# Designing a minibinder against a DUF2513 protein

The target is a bacterial DUF2513 domain-containing protein, or possibly one domain of it.

Target sequence: MTTQQTNIERFNELTAKIFAALYASFPVRLALEGTDYGMDDTQTNDKGRTRFNNPEEAKFFLATVNWLLNAGYIDFTHLAGGFPGKAVLTAKGLEVLKAMPATLSPQESLGDLLVSGVKTGAKEALQKGVTYALSAGAAFAWQRITT

Starting binder: PPRRRVRFRSYFLLFAVLYGRANGIFRDYNLEPVFEFIADNDDIDIEDVEELLKDADFSPEERAEFIRQYKEFLERRQ

In silico complex, binder last:
């Protein structure tokens, strides 16, 4: 019997890695390549043709990135044809990750917590950090509308 | 970088745009840049495109139409 992550847990882990990379490189844009985020590579079949080992992982990665884009945390360079360009944190994304929440990272930014957590494999810290970040981002948007 | 890694990036980028079109994730409907990308990649042939279209949830009719348009593009491109 295998222990299986929920979709929310999978999303949080990918988001933590994406946020950590973009925070560490801000404001230099990065290409988001799925193999750096745990997506399976390719294989060669009996005819010598390259194909994905598991297209569902690529689809989940693309869905995660698209959600972060539409929710206003990241942005992409616009490329013709719909090709994905390089990514960068938006103002909302940066503001959320610069926060220093007392209950999680009182002495460092949330972005620094995620960078460190990715380097050390601190998966529970990544789950909590992303959950806080996305909740704070939603609160920011609400406060700006009401003020 | 190794040839396998370059081939993966090309496949991933092409898959991303094709999957996005089929699933409404990415909203650019102009296929000319996609056709240019395929034509400029010596490592991607028409059978690779067929497999990627299948993986990207294109129906048989959509795949046939895509290939038809790509072949017309190649004729115009010269």
């Amino acid at each position: 019997m295998t222990t299986q992550q929920t979709n929310i847990e999978r999303f949080n882990e990918l988001t933590a890695k994406i946020f950590a990379a973009l925070y560490a490189s801000f404001p230099v844009r990065l290409a988001l390549e799925g193999t750096d985020y745990g997506m399976d590579d390719t294989q060669t079949n009996d005819k010598g043709r390259t194909r994905f080992n598991n297209p569902e992982e690529a689809k989940f990665f693309l869905a995660t990135v698209n959600w972060l884009l539409n929710a206003g945390y990241i942005d992409f360079t616009h490329l013709a044809g719909g090709f994905p360009g390089k990514a960068v944190l938006t103002a909302k994304g940066l503001e959320v990750l610069k926060a220093m929440p007392a209950t999680l990272s009182p002495q460092e930014s949330l972005g620094d917590l995620l960078v460190s957590g990715v380097k050390t494999g601190a998966k529970e810290a990544l789950q909590k950090g992303v959950t806080y970040a996305l909740s704070a981002g939603a609160a920011f948007a609400w406060q700006r509308i009401t003020t | 970088p190794p040839r396998r890694r370059v081939r993966f990036r090309s496949y991933f980028l092409l898959f991303a745009v094709l999957y996005g079109r089929a699933n409404g994730i990415f909203r650019d409907y102009n296929l000319e840049p996609v056709f240019e990308f395929i034509a400029d990649n010596d490592d991607i042939d028409i059978e690779d495109v067929e497999e990627l279209l299948k993986d990207a949830d294109f129906s048989p009719e959509e795949r046939a139409e895509f290939i038809r348009q790509y072949k017309e593009f190649l004729e115009r491109r010269q």

All structures and binding effects here are computed rather than measured, and may be mistaken.

## Trial 1

The starting binder is the first template, the design on which substitutions are made. In its first helix, F8 touches target T35, M39, D41, T42 and F52, while F15 and Y19 share target K59 and L62. What do F8L, F15I and Y19F do?

Computed binding goes down sharply, with no reliable pose. Shrinking two aromatic rings at once may leave gaps, but no single substitution can be blamed.

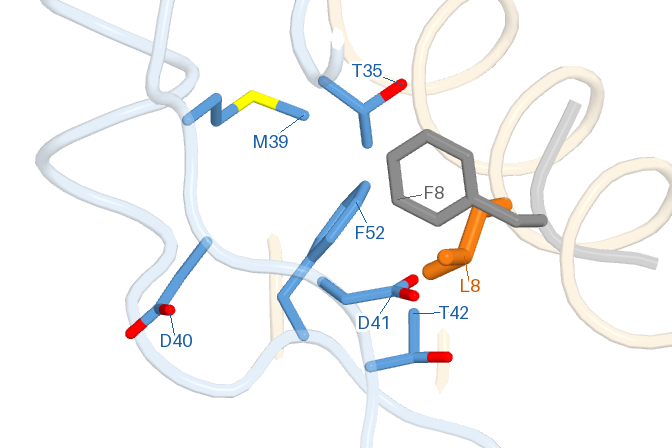
F8L overlaid on the template's pose near target T35, M39 and F52, with the old side chain gray, the new one orange and target residues blue. Throughout, dashed lines are the polar contacts of just the one model drawn; the text goes by what most predictions agree on, which may be fewer bonds.

## Trial 2

Binder F12 rests against target M39, F52 and F61, and P33 in the second helix meets target A80 and G81. How does F12W fare with F15M, Y19V and P33T?

The modelled interaction is essentially unchanged, so the template stays. W12 spreads over more of the target, including A58 and L62, while M15 and V19 both lose target K59. The gains may offset the losses.

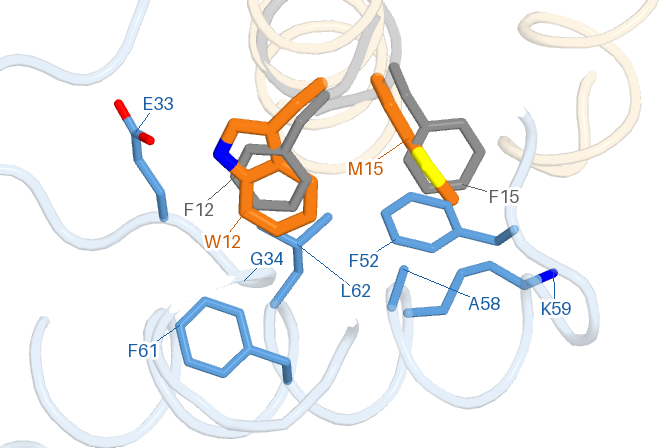
F12W and F15M near target F52, A58, F61 and L62.

## Trial 3

Binder E47, in the third helix, forms a salt bridge with target R49. What if E47I joins F12L, F15H and Y19W in the first helix?

The modelled interface deteriorates severely, and the binder's placement becomes uncertain. Likely costs include the lost charge pair and a polar histidine facing target F52 and L62.

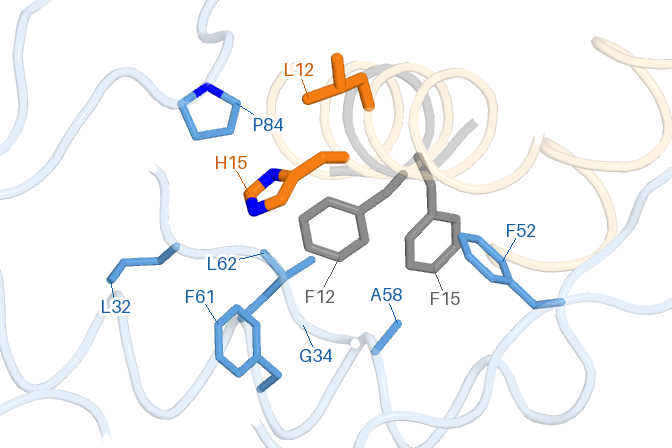
F15H and F12L overlaid on the template's pose near target F52, F61 and L62.

## Trial 4

F8K puts a charge where the binder's ring touches target M39, D41 and F52, and P33G removes the proline beside target A80 and G81. What follows?

Computed binding goes up, and this becomes the template. K8 only grazes target D40, T42 and T50, and G33 makes little contact, though binder Y11 gains target F52. Lysine may suit the acidic surroundings, but the contacts do not clearly explain the gain.

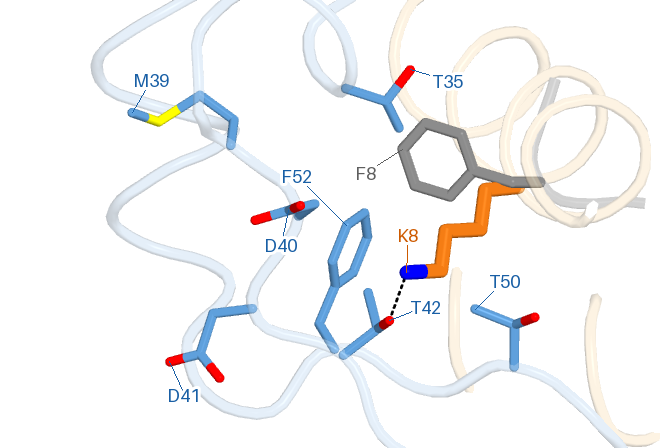
F8K near target D40, D41, T42 and F52.

## Trial 5

Binder D48 pairs with target R49 and R51. In the preceding loop, D43 brushes target R49 and D42 has no lasting partner. What comes of D42E, D43L and D48P?

The modelled interaction gets much weaker, leaving no dependable pose. Proline removes two salt bridges and may distort the third helix.

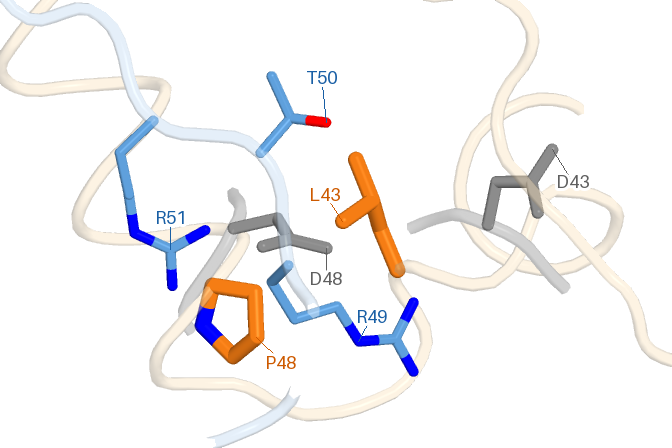
D48P and D43L overlaid on the template's pose near target R49, T50 and R51.

## Trial 6

In the binder's first loop, I25 touches target L62 and N66, and D28 skims target H78, G81 and G82. What happens with I25M and D28L, plus D48E opposite the target's arginines?

The modelled interface improves, and all three are carried forward. M25 adds target A63, and neighboring binder F26 gains target L62, V65 and N66, while L28 has no steady contact. E48 trades its salt bridges for packing against target R49 and a hydrogen bond to the T50 backbone. Closer loop packing plausibly contributes.

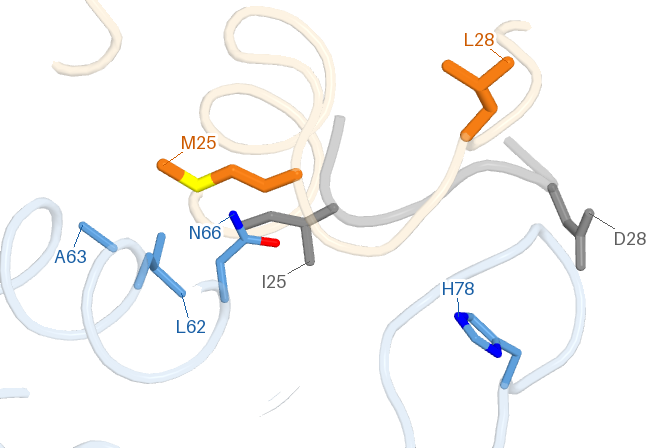
I25M and D28L near target L62, A63, N66 and H78.

## Trial 7

Binder F15 and F26 both touch target L62, N30 grazes target G81, and E51 lies against target R51. How do F15L, F26Q, N30L and E51W perform?

Computed binding drops steeply, and no trustworthy pose emerges. Losing both rings probably strips nonpolar cover from the target helix carrying L62.

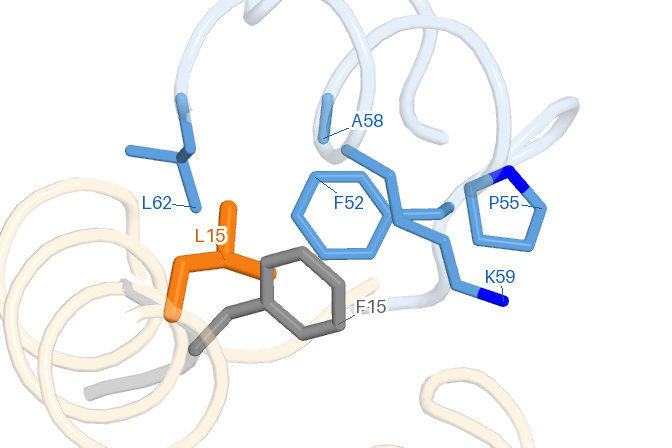
F15L overlaid on the template's pose near target F52, A58, K59 and L62.

## Trial 8

Binder F37, in the second helix, meets target F83, E47 pairs with target R49, and R5 has no regular partner. What is the effect of R5I, F37V and E47R?

The modelled interaction gets weaker. V37 still reaches target F83, but I5 and R47 hold no contacts. Replacing an attraction to target R49 with a like charge is a probable cost, as is the smaller side chain at 37.

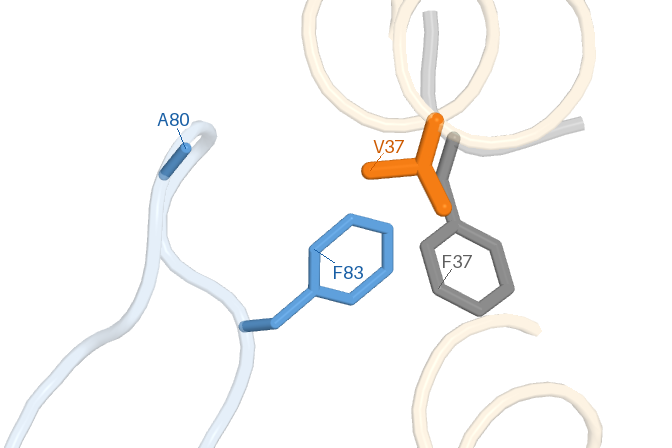
F37V near target A80 and F83.

## Trial 9

Binder F26 covers target L62, V65 and N66, while F37 touches target F83. Where do F26H and F37L lead?

The modelled interface deteriorates badly and has no well-defined pose. Histidine is more polar and leucine lacks a flat ring, so either could loosen the packing.

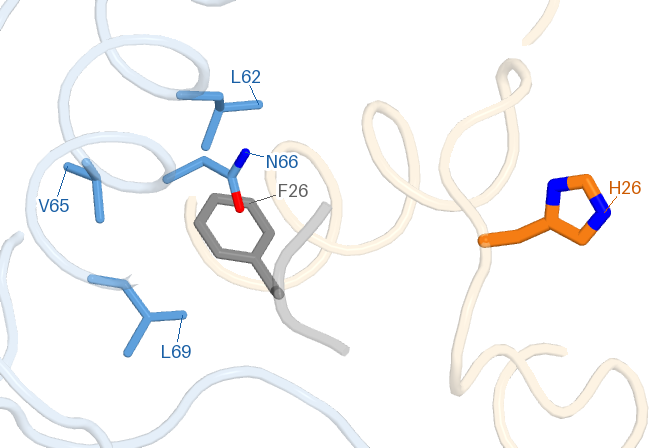
F26H overlaid on the template's pose near target L62, V65, N66 and L69.

## Trial 10

Binder F12 lies among target M39, F52, F61 and L62, and L13 touches target F83. R27 and E47 pair with target D75 and R49, respectively. What do F12Y, L13M, R27L and E47D bring?

Computed binding goes down. Y12 hydrogen-bonds to the target M39 backbone but leaves F61 and L62, and L27 loses the salt bridge. M13 and D47 keep their partners. The new hydrogen bond apparently fails to repay the losses.

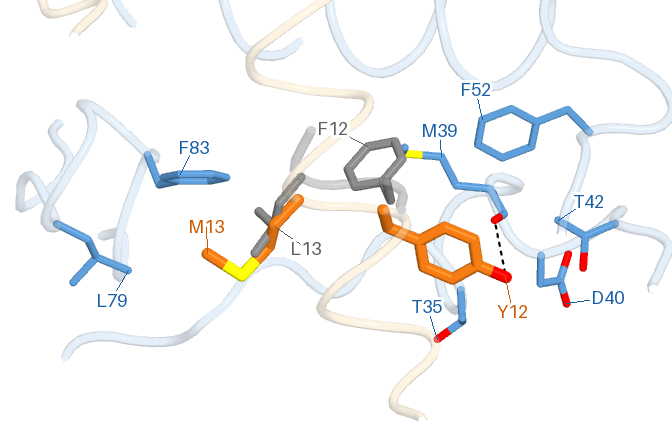
F12Y and L13M near target M39, F52 and F83.

## Trial 11

Binder V17 touches target F83, M25 spans target L62, A63 and N66, and N30 skims target G81. What results from V17Y, M25N and N30Q?

The modelled interaction gets far weaker. N25 keeps only target N66, Y17 hardly reaches F83, and Q30 loses contact. Binder F26 also slips off target L62 and V65, suggesting that a nonpolar residue at 25 helps seat the loop.

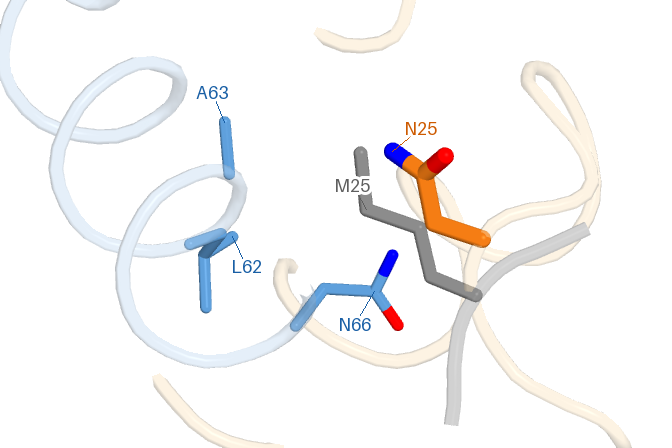
M25N near target L62, A63 and N66.

## Trial 12

Binder R7 hydrogen-bonds to the target G48 backbone, F15 touches target F52, A58, K59 and L62, and Y29 and F37 share target F83. How do R7Y, F15Y, Y29R and F37I fare?

Computed binding falls heavily, with no credible pose. A hydroxyl at 15 and a charge at 29 may both suit their largely nonpolar surroundings poorly.

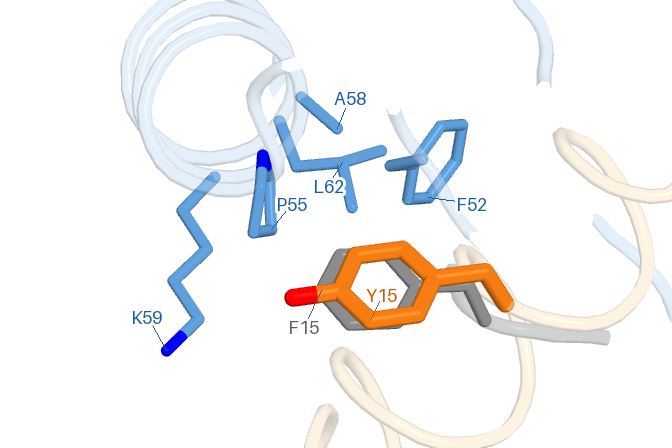
F15Y overlaid on the template's pose near target F52, A58, K59 and L62.

## Trial 13

Binder F12 and L52 both touch target F52, and Y29 lies along target G82, F83 and P84. What happens with F12H, Y29F and L52P?

The modelled interface deteriorates greatly, and the pose is unresolved. A polar ring in a hydrophobic patch and a proline within the third helix are both plausible causes.

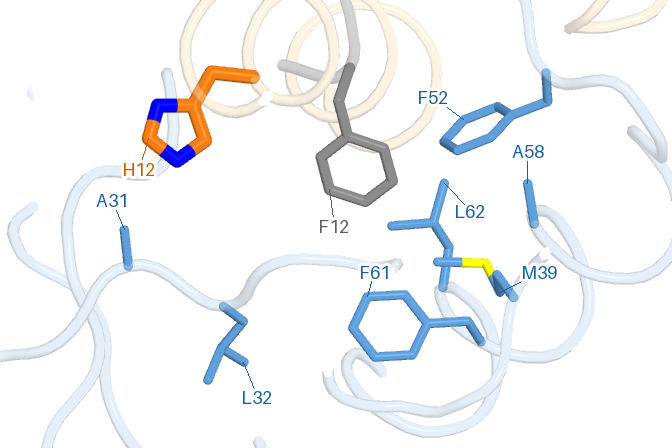
F12H overlaid on the template's pose near target M39, F52, F61 and L62.

## Trial 14

Binder Y11 touches target T50, R51 and F52 and hydrogen-bonds to the T50 backbone. V17 meets target F83, and N30 brushes target G81. What do Y11M, V17A and N30T do?

The modelled interaction gets stronger, making this the template. M11 retains only target T50 and A17 still reaches F83, while T30 gains hydrogen bonds to the target G81 backbone. These may anchor the loop well enough to outweigh the lost packing.

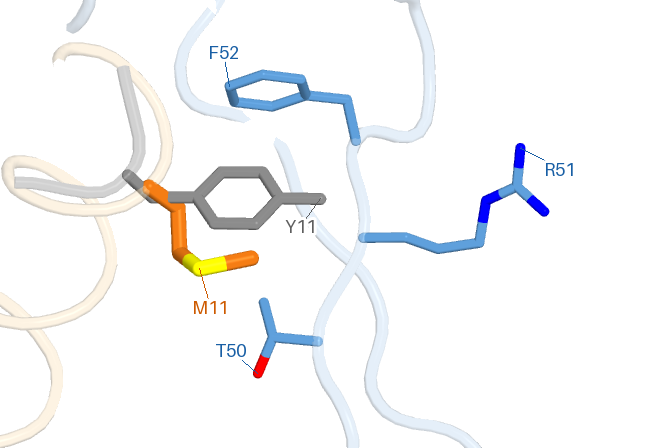
Y11M near target T50, R51 and F52.

## Trial 15

Binder Y19 touches target K59, Y29 touches target F83 and P84, and F37 also meets F83. What comes of Y19P, Y29W and F37Y?

Computed binding goes down a long way, and the binder adopts a different pose. W29 stays on target F83 and P84, but Y37 leaves F83 and P19 ends up near target G48. Proline may disrupt the first helix.

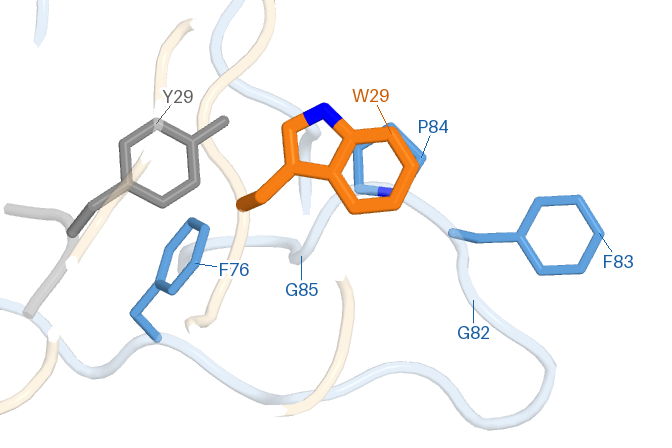
Y29W near target G82, F83 and P84, with the old binder laid onto the new pose.

## Trial 16

Binder L13 grazes target F83, Y29 rests on target F83 and P84, E51 pairs with target R51, and K54 has no steady partner. How do L13R, Y29I, E51F and K54E perform?

The modelled interface improves, and all four are kept. R13 forms a salt bridge with target E33, freeing binder R9 to pair with target D36, and I29 covers target G82, F83 and P84. F51 lies against target R51 while E54 takes over that salt bridge. Better charge matching probably helps, though no substitution is tested alone.

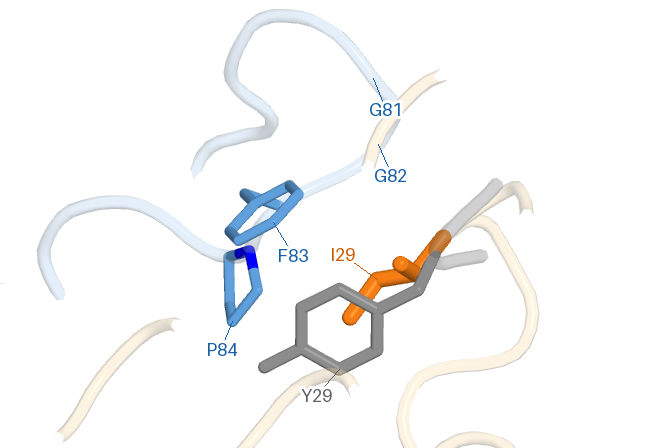
Y29I near target G81, G82, F83 and P84.

## What the predictions favor

The best design overall combines the substitutions from trials 4, 6, 14 and 16. Its computed binding is far stronger than that of the starting binder, and its pose is confidently predicted.

Final binder: PPRRRVRKRSMFRLFAALYGRANGMFRLITLEGVFEFIADNDDIDIEEVEFLLEDADFSPEERAEFIRQYKEFLERRQ

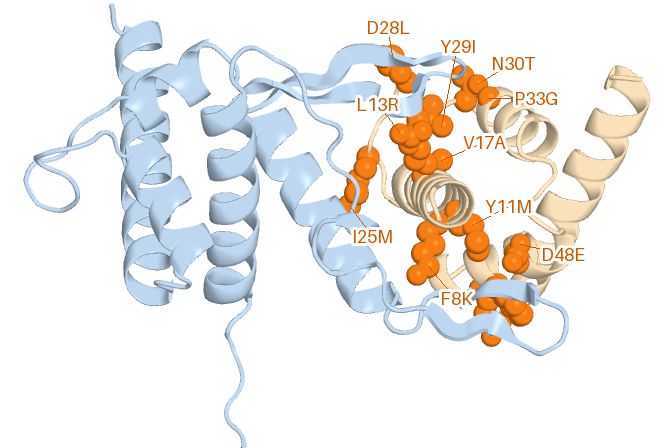
The final complex, with the target pale blue, the binder pale orange and side chains that differ from the start as orange spheres.

Because substitutions always come in groups, preferences at single positions are inferences. The predictions favor large nonpolar side chains at binder 12 and 15, against target F52, A58, F61 and L62. Phenylalanine serves at both, and tryptophan with methionine is tolerated in one combination. Binder M25 and F26 extend this cover around target L62. Near target F83, the predictions favor isoleucine at 29 and phenylalanine at 37, with T30 hydrogen-bonding to the target G81 backbone.

Around this core, they favor complementary charges: basic residues at binder 8, 9 and 13 near target D40, D36 and E33, and acidic residues at 45, 47, 48, 54, 55 and 57 near target R49, R51 and K59.

They argue against more polar replacements at binder 12, 15, 25 and 26, replacing F37, a positive charge facing target R49, and prolines within the helices at 19, 48 or 52.